Substitutions in a minibinder against a Lentzea OmpR/PhoB-type domain

The surface covered by this binder centres on a helix bearing leucine, methionine, histidine and arginine side chains, flanked by loops. It belongs to an OmpR/PhoB-type domain-containing protein from Lentzea, and the 89-residue minibinder meets it with strands and loops.

Target sequence, possibly one domain of the protein: MREDWVRAPVPHQDLAVRIAMLRARAARYAVPELDASGILRFRARSVVLSPTERALMAELLRRFRGLTSREDLLGRLPTQDGDTSNALHLHIMRLRRRIAPLGLVIKTLWNQGYQLGPASA

Starting binder: DLEEEFEIEQINFEPDPYYTYPKGDETIIIEIGNKKAILKPGGALMVKAKSEKIAEKIANILRKRYGKKIEAEIYEDNDKVYVAVDPLN

The two are predicted to dock like this:
């Protein structure tokens, strides 16, 4: 409980401004949440992820707004087929489309990996 | 001339019971120069290009010809350049 908004009879407008400022700060620092059932939630919206999408998202979330290496993501892909060496980027393209309605983007950082973050503006 | 500057690889994805392919089951015949490939629902293509300039040319051809039916994206991995092609239908 934040003490600075409850000292004396607080004007109704002053309280509303303080609440709005706290909500704006929380929204700026919001982090997506992925549950065990594969539901990804961000900014009051949600999407269901496939098992492969879930595995990749879990790795991307470990470094939200940061760099997730290709090697870490490749380690999350199924290993039973022999033609997956290039499949990562295709999975990323599909995941990017899946999460766009949540206001999330995946940037490709060439020769380094990928970065999950909120869409600009 | 262009045909010697790239190779097309068909990518097959594993069945995934929770993955919902886009509505539509249209198979698309992808032509680049005299090379053809089949883009099935749930499949994709990876075009290995000899250079970024060739990859850009191929991506532009694909976007102009197949526009709203596919997504084409250039990416580099080490010294290799690709055009990833995924159906949108």
């Amino acid at each position: 409980m934040r003490e600075d908004w409850v000292r004396a009879p607080v004007p109704h407008q002053d309280l509303a401004v303080r609440i709005a400022m706290l909500r704006a700060r929380a929204a700026r620092y919001a982090v997506p949440e992925l549950d065990a059932s594969g539901i990804l939630r961000f900014r009051a919206r949600s999407v269901v992820l496939s098992p492969t999408e879930r595995a990749l998202m879990a790795e991307l979330l470990r470094r939200f707004r940061g760099l997730t290496s290709r090697e870490d993501l490749l380690g999350r892909l199924p290993t039973q087929d022999g033609d997956t060496s290039n499949a990562l980027h295709l999975h990323i393209m599909r995941l990017r489309r899946r999460i766009a309605p949540l206001g999330l983007v995946i940037k490709t950082l060439w020769n380094q990996g990928y970065q999950l973050g909120p869409a600009s503006a | 001339d262009l045909e010697e500057e790239f190779e097309i690889e068909q990518i097959n994805f594993e069945p995934d019971p929770y993955y919902t392919y886009p509505k539509g089951d249209e198979t698309i015949i992808i032509e680049i120069g005299n090379k053809k490939a089949i883009l099935k629902p749930g499949g994709a293509l990876m075009v290995k290009a000899k250079s970024e300039k060739i990859a850009e040319k191929i991506a532009n051809i694909l976007r102009k010809r197949y526009g709203k039916k596919i997504e084409a994206e250039i990416y580099e991995d080490n010294d290799k350049v690709y055009v990833a092609v995924d159906p949108l239908n």

However plausible, the structures and binding effects described here are predictions, not measurements. Each variant is made from and compared with the reference, the best design up to that point. Substitutions are always in the binder, and target residues are marked as such.

Q: Binder loop residue F13 rests against target L90, H91 and R94, while loop residue N78 grazes target N111. What do F13L and N78K do together?

A: Predicted affinity increases, and this variant becomes the reference. L13 meets target A87, H91 and R94, K78 stays marginal, and binder G42 gains a backbone hydrogen bond to target R94. The smaller leucine may let the loops settle better, though neither substitution is tested alone.

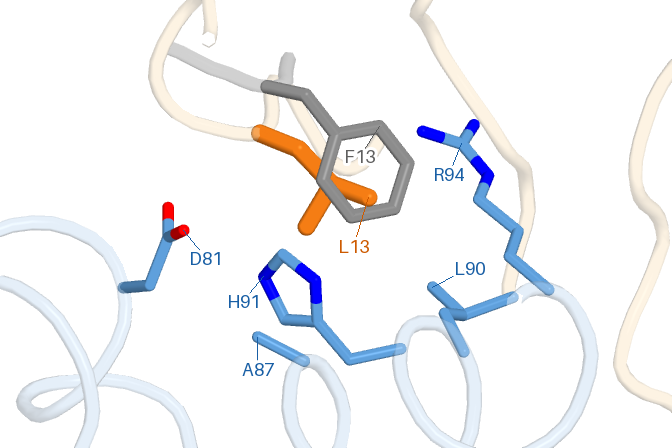
F13L near target A87, L90, H91 and R94, with the old side chain gray, the new one orange and target residues blue. Each close-up shows one of several predicted models, with close polar atoms joined by dashes; some don't hold up in repeat predictions, and the text doesn't count them.

Q: On binder strand 5, Y75 lies against target H89 and hydrogen-bonds to target N86. What happens when Y75F removes its hydroxyl?

A: The score is essentially unchanged, so the reference stays. F75 touches both residues without the hydrogen bond, suggesting that the ring matters more than the hydroxyl.

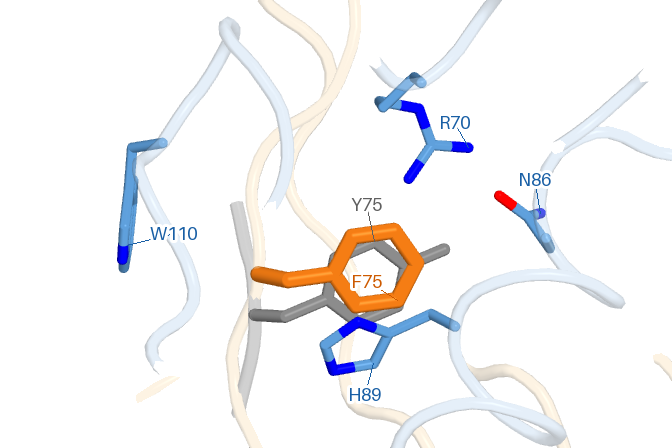
Y75F with target R70, N86, H89 and W110.

Q: Binder loop residues D16 and L88 touch target S50 and R97 respectively, and D77 on strand 5 forms a salt bridge with target R70. How does D16E, D77G and L88Q fare as a set?

A: It is far inferior by the score. E16 hydrogen-bonds to target T52, but G77 loses the salt bridge and Q88 makes no lasting contact. These losses could add up, and glycine may also loosen the strand.

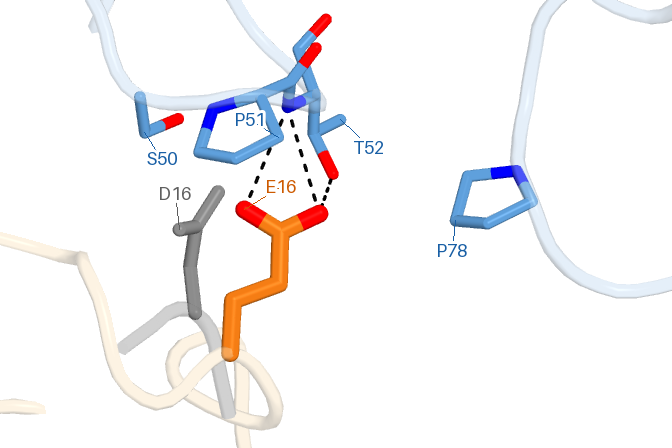
D16E beside target S50, P51, T52 and P78.

Q: Binder I11 (strand 1) contacts target L90, binder Y82 (strand 6) contacts target N86, and binder loop residue Y19 brushes target S50, E53 and R98. What follows from I11M, Y19E and Y82F?

A: Predicted affinity holds about level, and the reference is retained. M11 reaches target A87 and L90, E19 has no stable partner, and F82 only skims target N86. Small gains and losses may cancel.

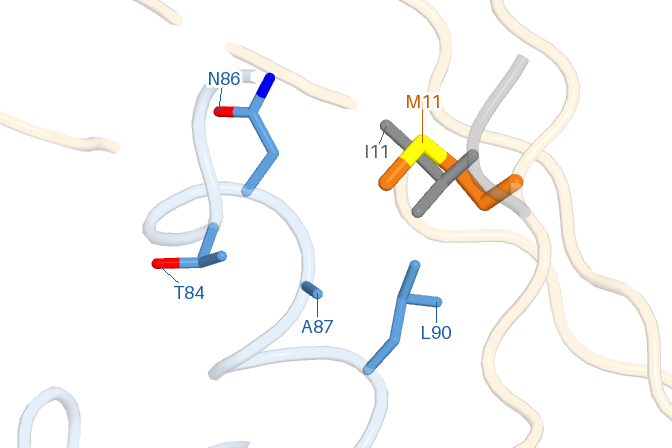
I11M with target T84, N86, A87 and L90.

Q: Binder D86 on strand 6 forms salt bridges with target R94 and R97. In the binder's loops, Y21 has no persistent contact and K78 grazes target N111. What is the effect of Y21D, K78R and D86W?

A: Predicted affinity decreases sharply, and the binder cannot be placed reliably. Replacing an acid between two arginines with a bulky ring is a likely cause, though the other substitutions may contribute.

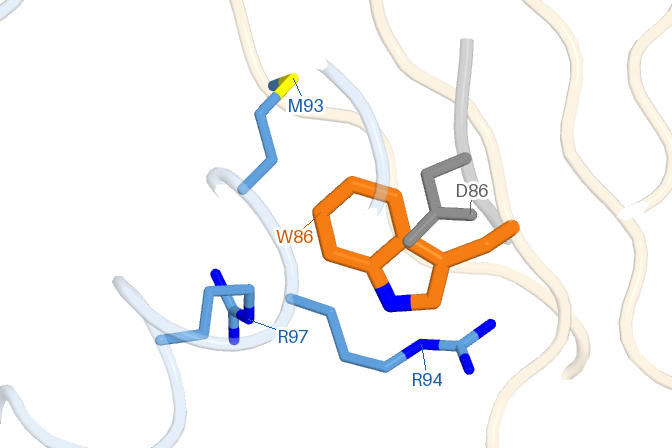
D86W with target M93, R94 and R97.

Q: Y75I puts a branched aliphatic side chain in place of the ring that meets target H89 and N86. How does it compare?

A: The variant is inferior by the score. I75 touches target H89 and W110 but loses the hydrogen bond to target N86. Since phenylalanine gives up that bond without penalty, the missing ring is the likelier explanation.

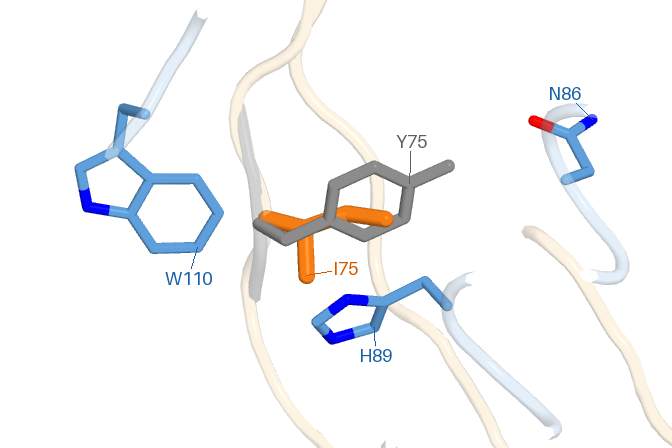
Y75I with target N86, H89 and W110.

Q: Binder L13 touches target A87, H91 and R94. Binder E73 (strand 5) meets target H89 and M93 and pairs with target R96, while binder D86 pairs with target R94 and R97. What comes of L13I, E73K and D86L?

A: The result is much inferior by the score, with no dependable binding geometry. Removing two acids and adding a lysine opposite arginines probably spoils the charge match. The effect of L13I cannot be separated.

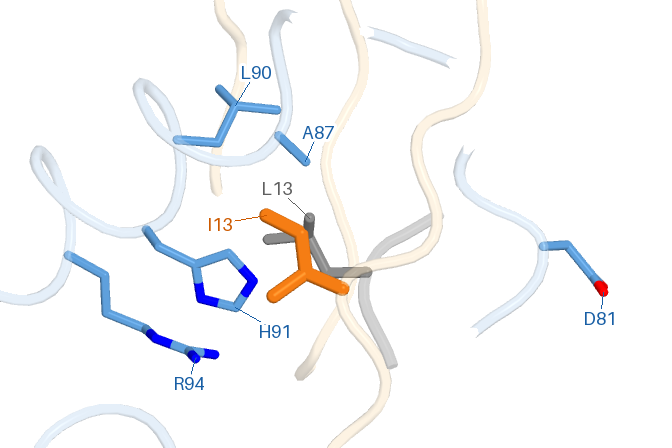
L13I among target D81, A87, L90, H91 and R94.

Q: Binder loop residue E14 shares a backbone hydrogen bond with target D81, binder D16 touches target S50, and binder D86 bridges target R94 and R97. What about E14K, D16Y and D86Y?

A: There is a large decrease in predicted affinity, and the complex is too uncertain to assign contacts. The loss of binder D86 again draws suspicion, although three simultaneous changes cannot establish the cause.

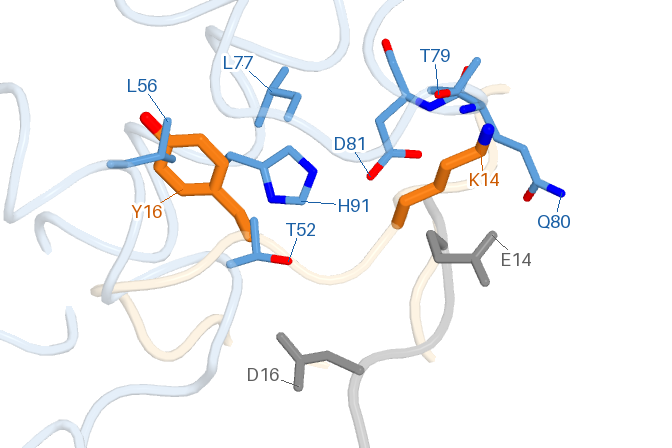
D16Y and E14K overlaid on the earlier design's pose, near target T52, Q80 and D81.

Q: Binder M46 on strand 4 lies against target N86 and L90, and binder Y19 lightly touches target S50, E53 and R98. How does the design respond to Y19Q and M46Y?

A: Predicted affinity decreases greatly, and no clear docking emerges. Because an earlier variant tolerates glutamate at binder position 19, the likelier problem is a rigid tyrosine crowding the space that flexible methionine fills.

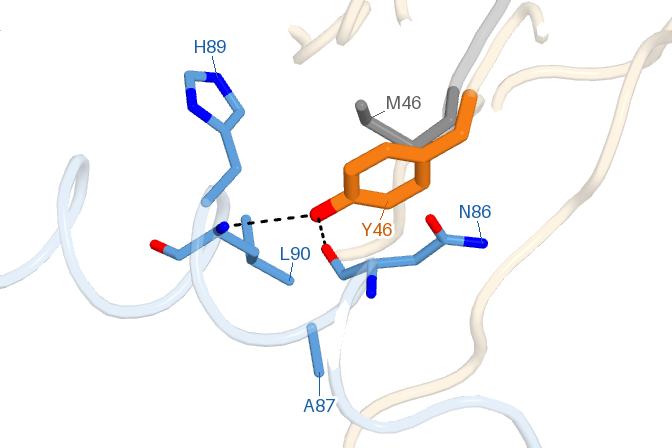
M46Y with target N86, A87, H89 and L90.

Q: Binder loop residue Y18 touches target S50, binder D77 pairs with target R70, and binder A84 (strand 6) sits against target M93. What do Y18L, D77Y and A84W bring?

A: By the score, this variant is far inferior, and its placement is unresolved. Tryptophan may not fit alanine's space, and tyrosine cannot keep the salt bridge, but their separate costs are unknown.

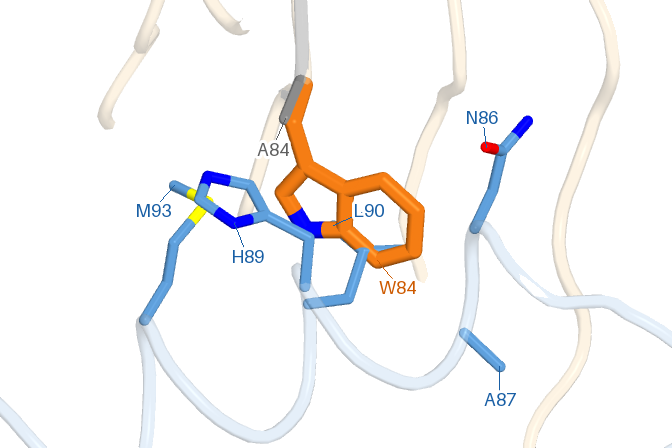
A84W overlaid on the earlier design's pose, with target N86, H89, L90 and M93.

Q: Binder E14 has a backbone hydrogen bond with target D81. What does reversing its charge with E14K do alone?

A: The variant is superior by the score and becomes the reference. K14 lies against target Q80, and binder D16 gains contacts with target P51 and T52. A positive side chain plausibly suits the neighbourhood of acidic target D81. The earlier setback involving E14K therefore probably stems from its companions.

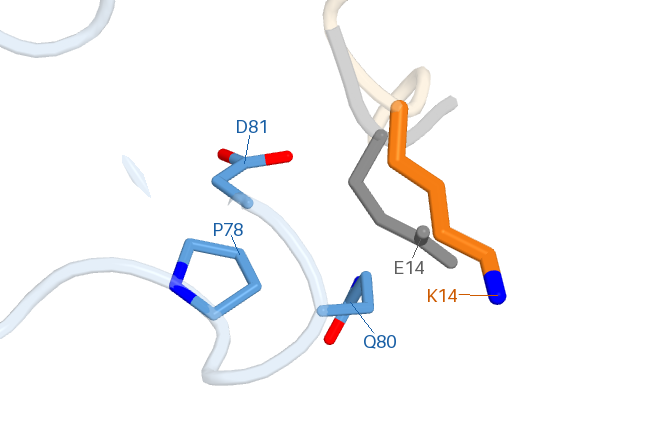
E14K near target P78, Q80 and D81.

Q: D86A removes the carboxylate that pairs with target R94 and R97. What is the consequence?

A: Predicted affinity decreases steeply. A86 only brushes target L90 and M93, both salt bridges vanish, and binder G43 loses its backbone hydrogen bond to target R94. Alanine adds no bulk, so the acid itself appears important.

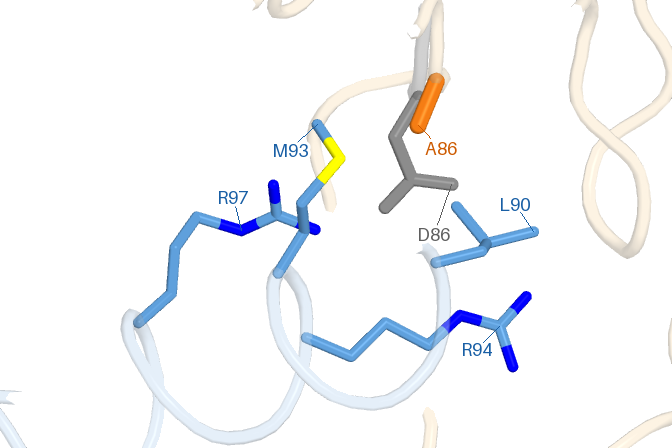
D86A with target L90, M93, R94 and R97.

Q: Binder loop residues N12 and T27 have no lasting target contact, and P87 on strand 6 skims target R94 and R97. How do N12I, T27A and P87N perform?

A: Together they are inferior by the score. I12 grazes target D81 and D83, A27 and N87 have no steady partners, and contacts shift around binder D16, Y18 and Y19. These small changes do not clearly explain the result.

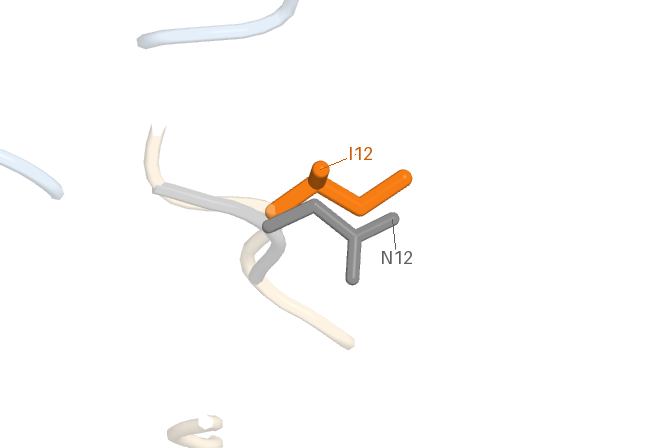
N12I, with no target residue close enough to be drawn.

Q: Binder D16 now hydrogen-bonds to target S50 and T52, including the latter's backbone, and touches target P51. What happens when D16N neutralizes it?

A: Predicted affinity decreases. N16 hydrogen-bonds to target E53 instead. Binder Y18 gains contacts with target V48, L49 and R98, while binder Y19 loses those with target S50 and R98. The rearranged loop apparently does not repay the lost hydrogen bonds in this setting.

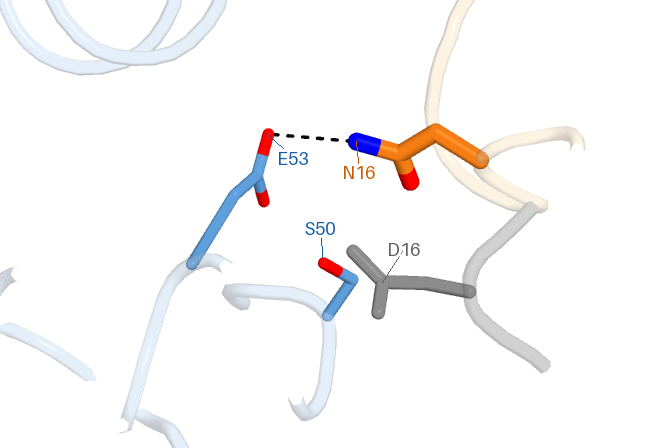
D16N near target S50 and E53, with the old binder overlaid on the new pose.

Q: Binder Y75 touches target N86 and H89 and hydrogen-bonds to the backbone of target S85. Binder A84 meets target M93, and binder D86 pairs with target R94 and R97. What results from Y75Q, A84W and D86W?

A: This combination is far inferior by the score and yields no trustworthy complex. Losing the aspartate could suffice, judging from D86A, and two tryptophans on one strand may add crowding.

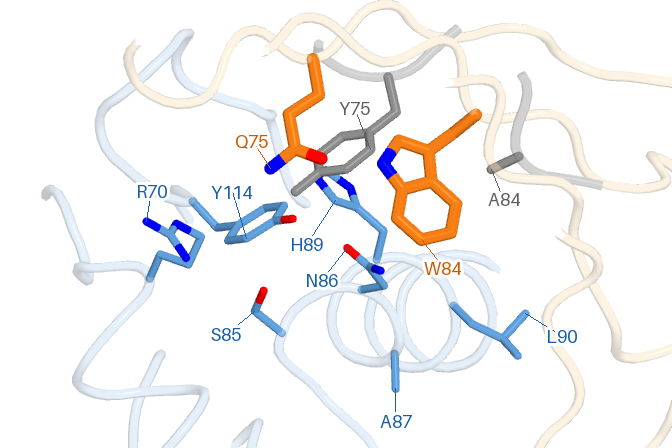
Y75Q and A84W with target R70, S85, N86, H89 and L90.

Q: Binder K14 rests on target Q80, and binder Y75 engages target S85, N86 and H89. Where do K14Q and Y75N lead?

A: Predicted affinity decreases markedly, leaving the binding mode uncertain. Earlier designs dock without lysine at binder position 14, so the lost ring is the stronger suspect, though both changes may matter.

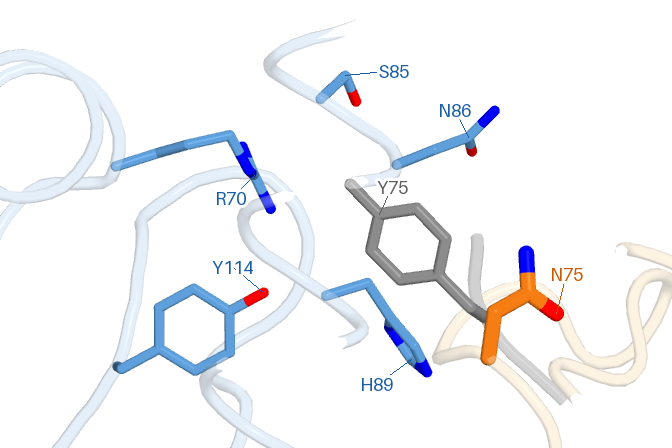
Y75N with target R70, S85, N86, H89 and Y114.

Q: Binder D16 hydrogen-bonds to target S50 and T52, binder loop residue G42 has a backbone hydrogen bond to target R94, and binder Y75 meets target S85, N86 and H89. How do D16N, G42K and Y75F act together?

A: Predicted affinity increases, and all three enter the reference. N16 hydrogen-bonds to target E53, K42 only grazes target R94, and F75 stays against target H89. Binder Y18 settles onto target V48, L49 and S50. D16N alone is unfavorable and Y75F alone is neutral in an earlier reference, so G42K or an interplay among the three may be responsible. The contacts do not settle which.

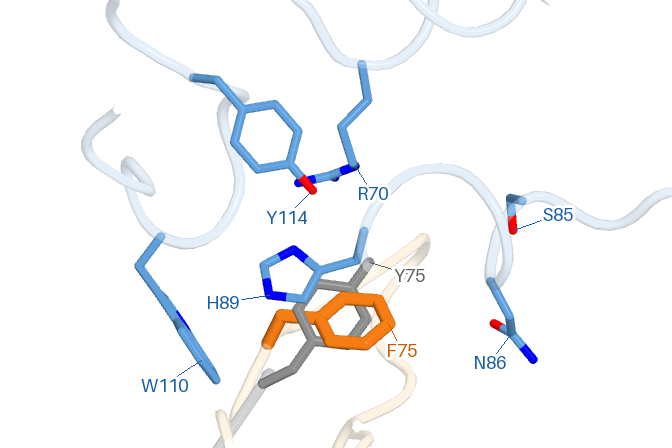
Y75F among target R70, S85, N86, H89 and W110.

Q: D86Q places a neutral amide where aspartate forms salt bridges with target R94 and R97. How does that exchange turn out?

A: It is far inferior by the score. Q86 touches target L90 and hydrogen-bonds to target R94, but neither salt bridge survives. Polarity alone seems unable to replace the negative charge.

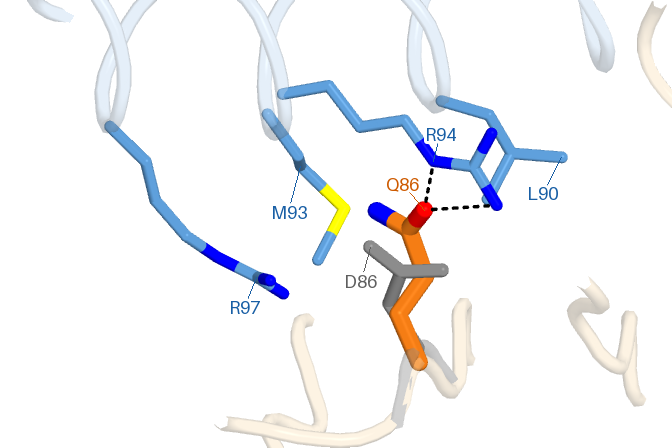
D86Q with target L90, M93, R94 and R97.

The best design overall carries F13L, E14K, D16N, G42K, Y75F and N78K. It is far superior to the start by the score, and its interface is predicted with confidence.

Final binder: DLEEEFEIEQINLKPNPYYTYPKGDETIIIEIGNKKAILKPKGALMVKAKSEKIAEKIANILRKRYGKKIEAEIFEDKDKVYVAVDPLN

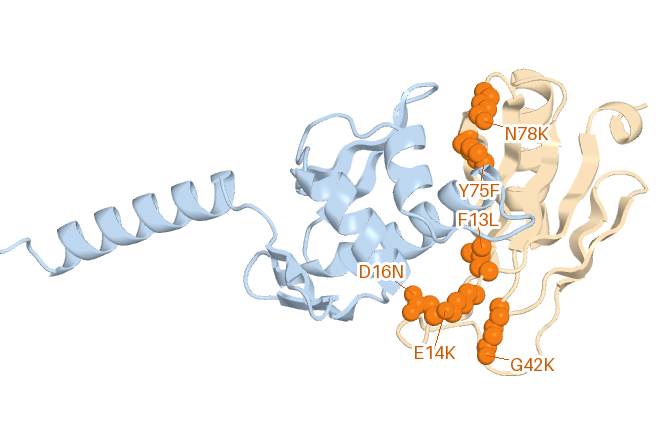
The final complex, with the target pale blue, the binder pale orange and side chains that differ from the start as orange spheres.

For this target, the predictions favor acids facing the arginines. The clearest case is binder D86 between target R94 and R97, where either alanine or glutamine alone causes a large loss of predicted affinity. Binder E71, E73 and D77 pair with target R97, R96 and R70 respectively, though their individual contributions are not isolated.

Around target L90 and M93, the modelled interface uses small or aliphatic side chains, namely binder I11, A44, M46 and A84. Binder position 75 favors an aromatic ring against target H89, with the hydroxyl optional. In the binder's loops, lysine is preferred to glutamate at position 14, near target Q80 and D81, while L13, N16, K42 and K78 are supported only in combination.

The predictions argue against neutralizing binder D86 or removing the ring at binder position 75. Less directly, since the evidence comes from combined substitutions, they also discourage large aromatics at binder positions 46 and 84 and the loss of the acids at binder positions 73 and 77.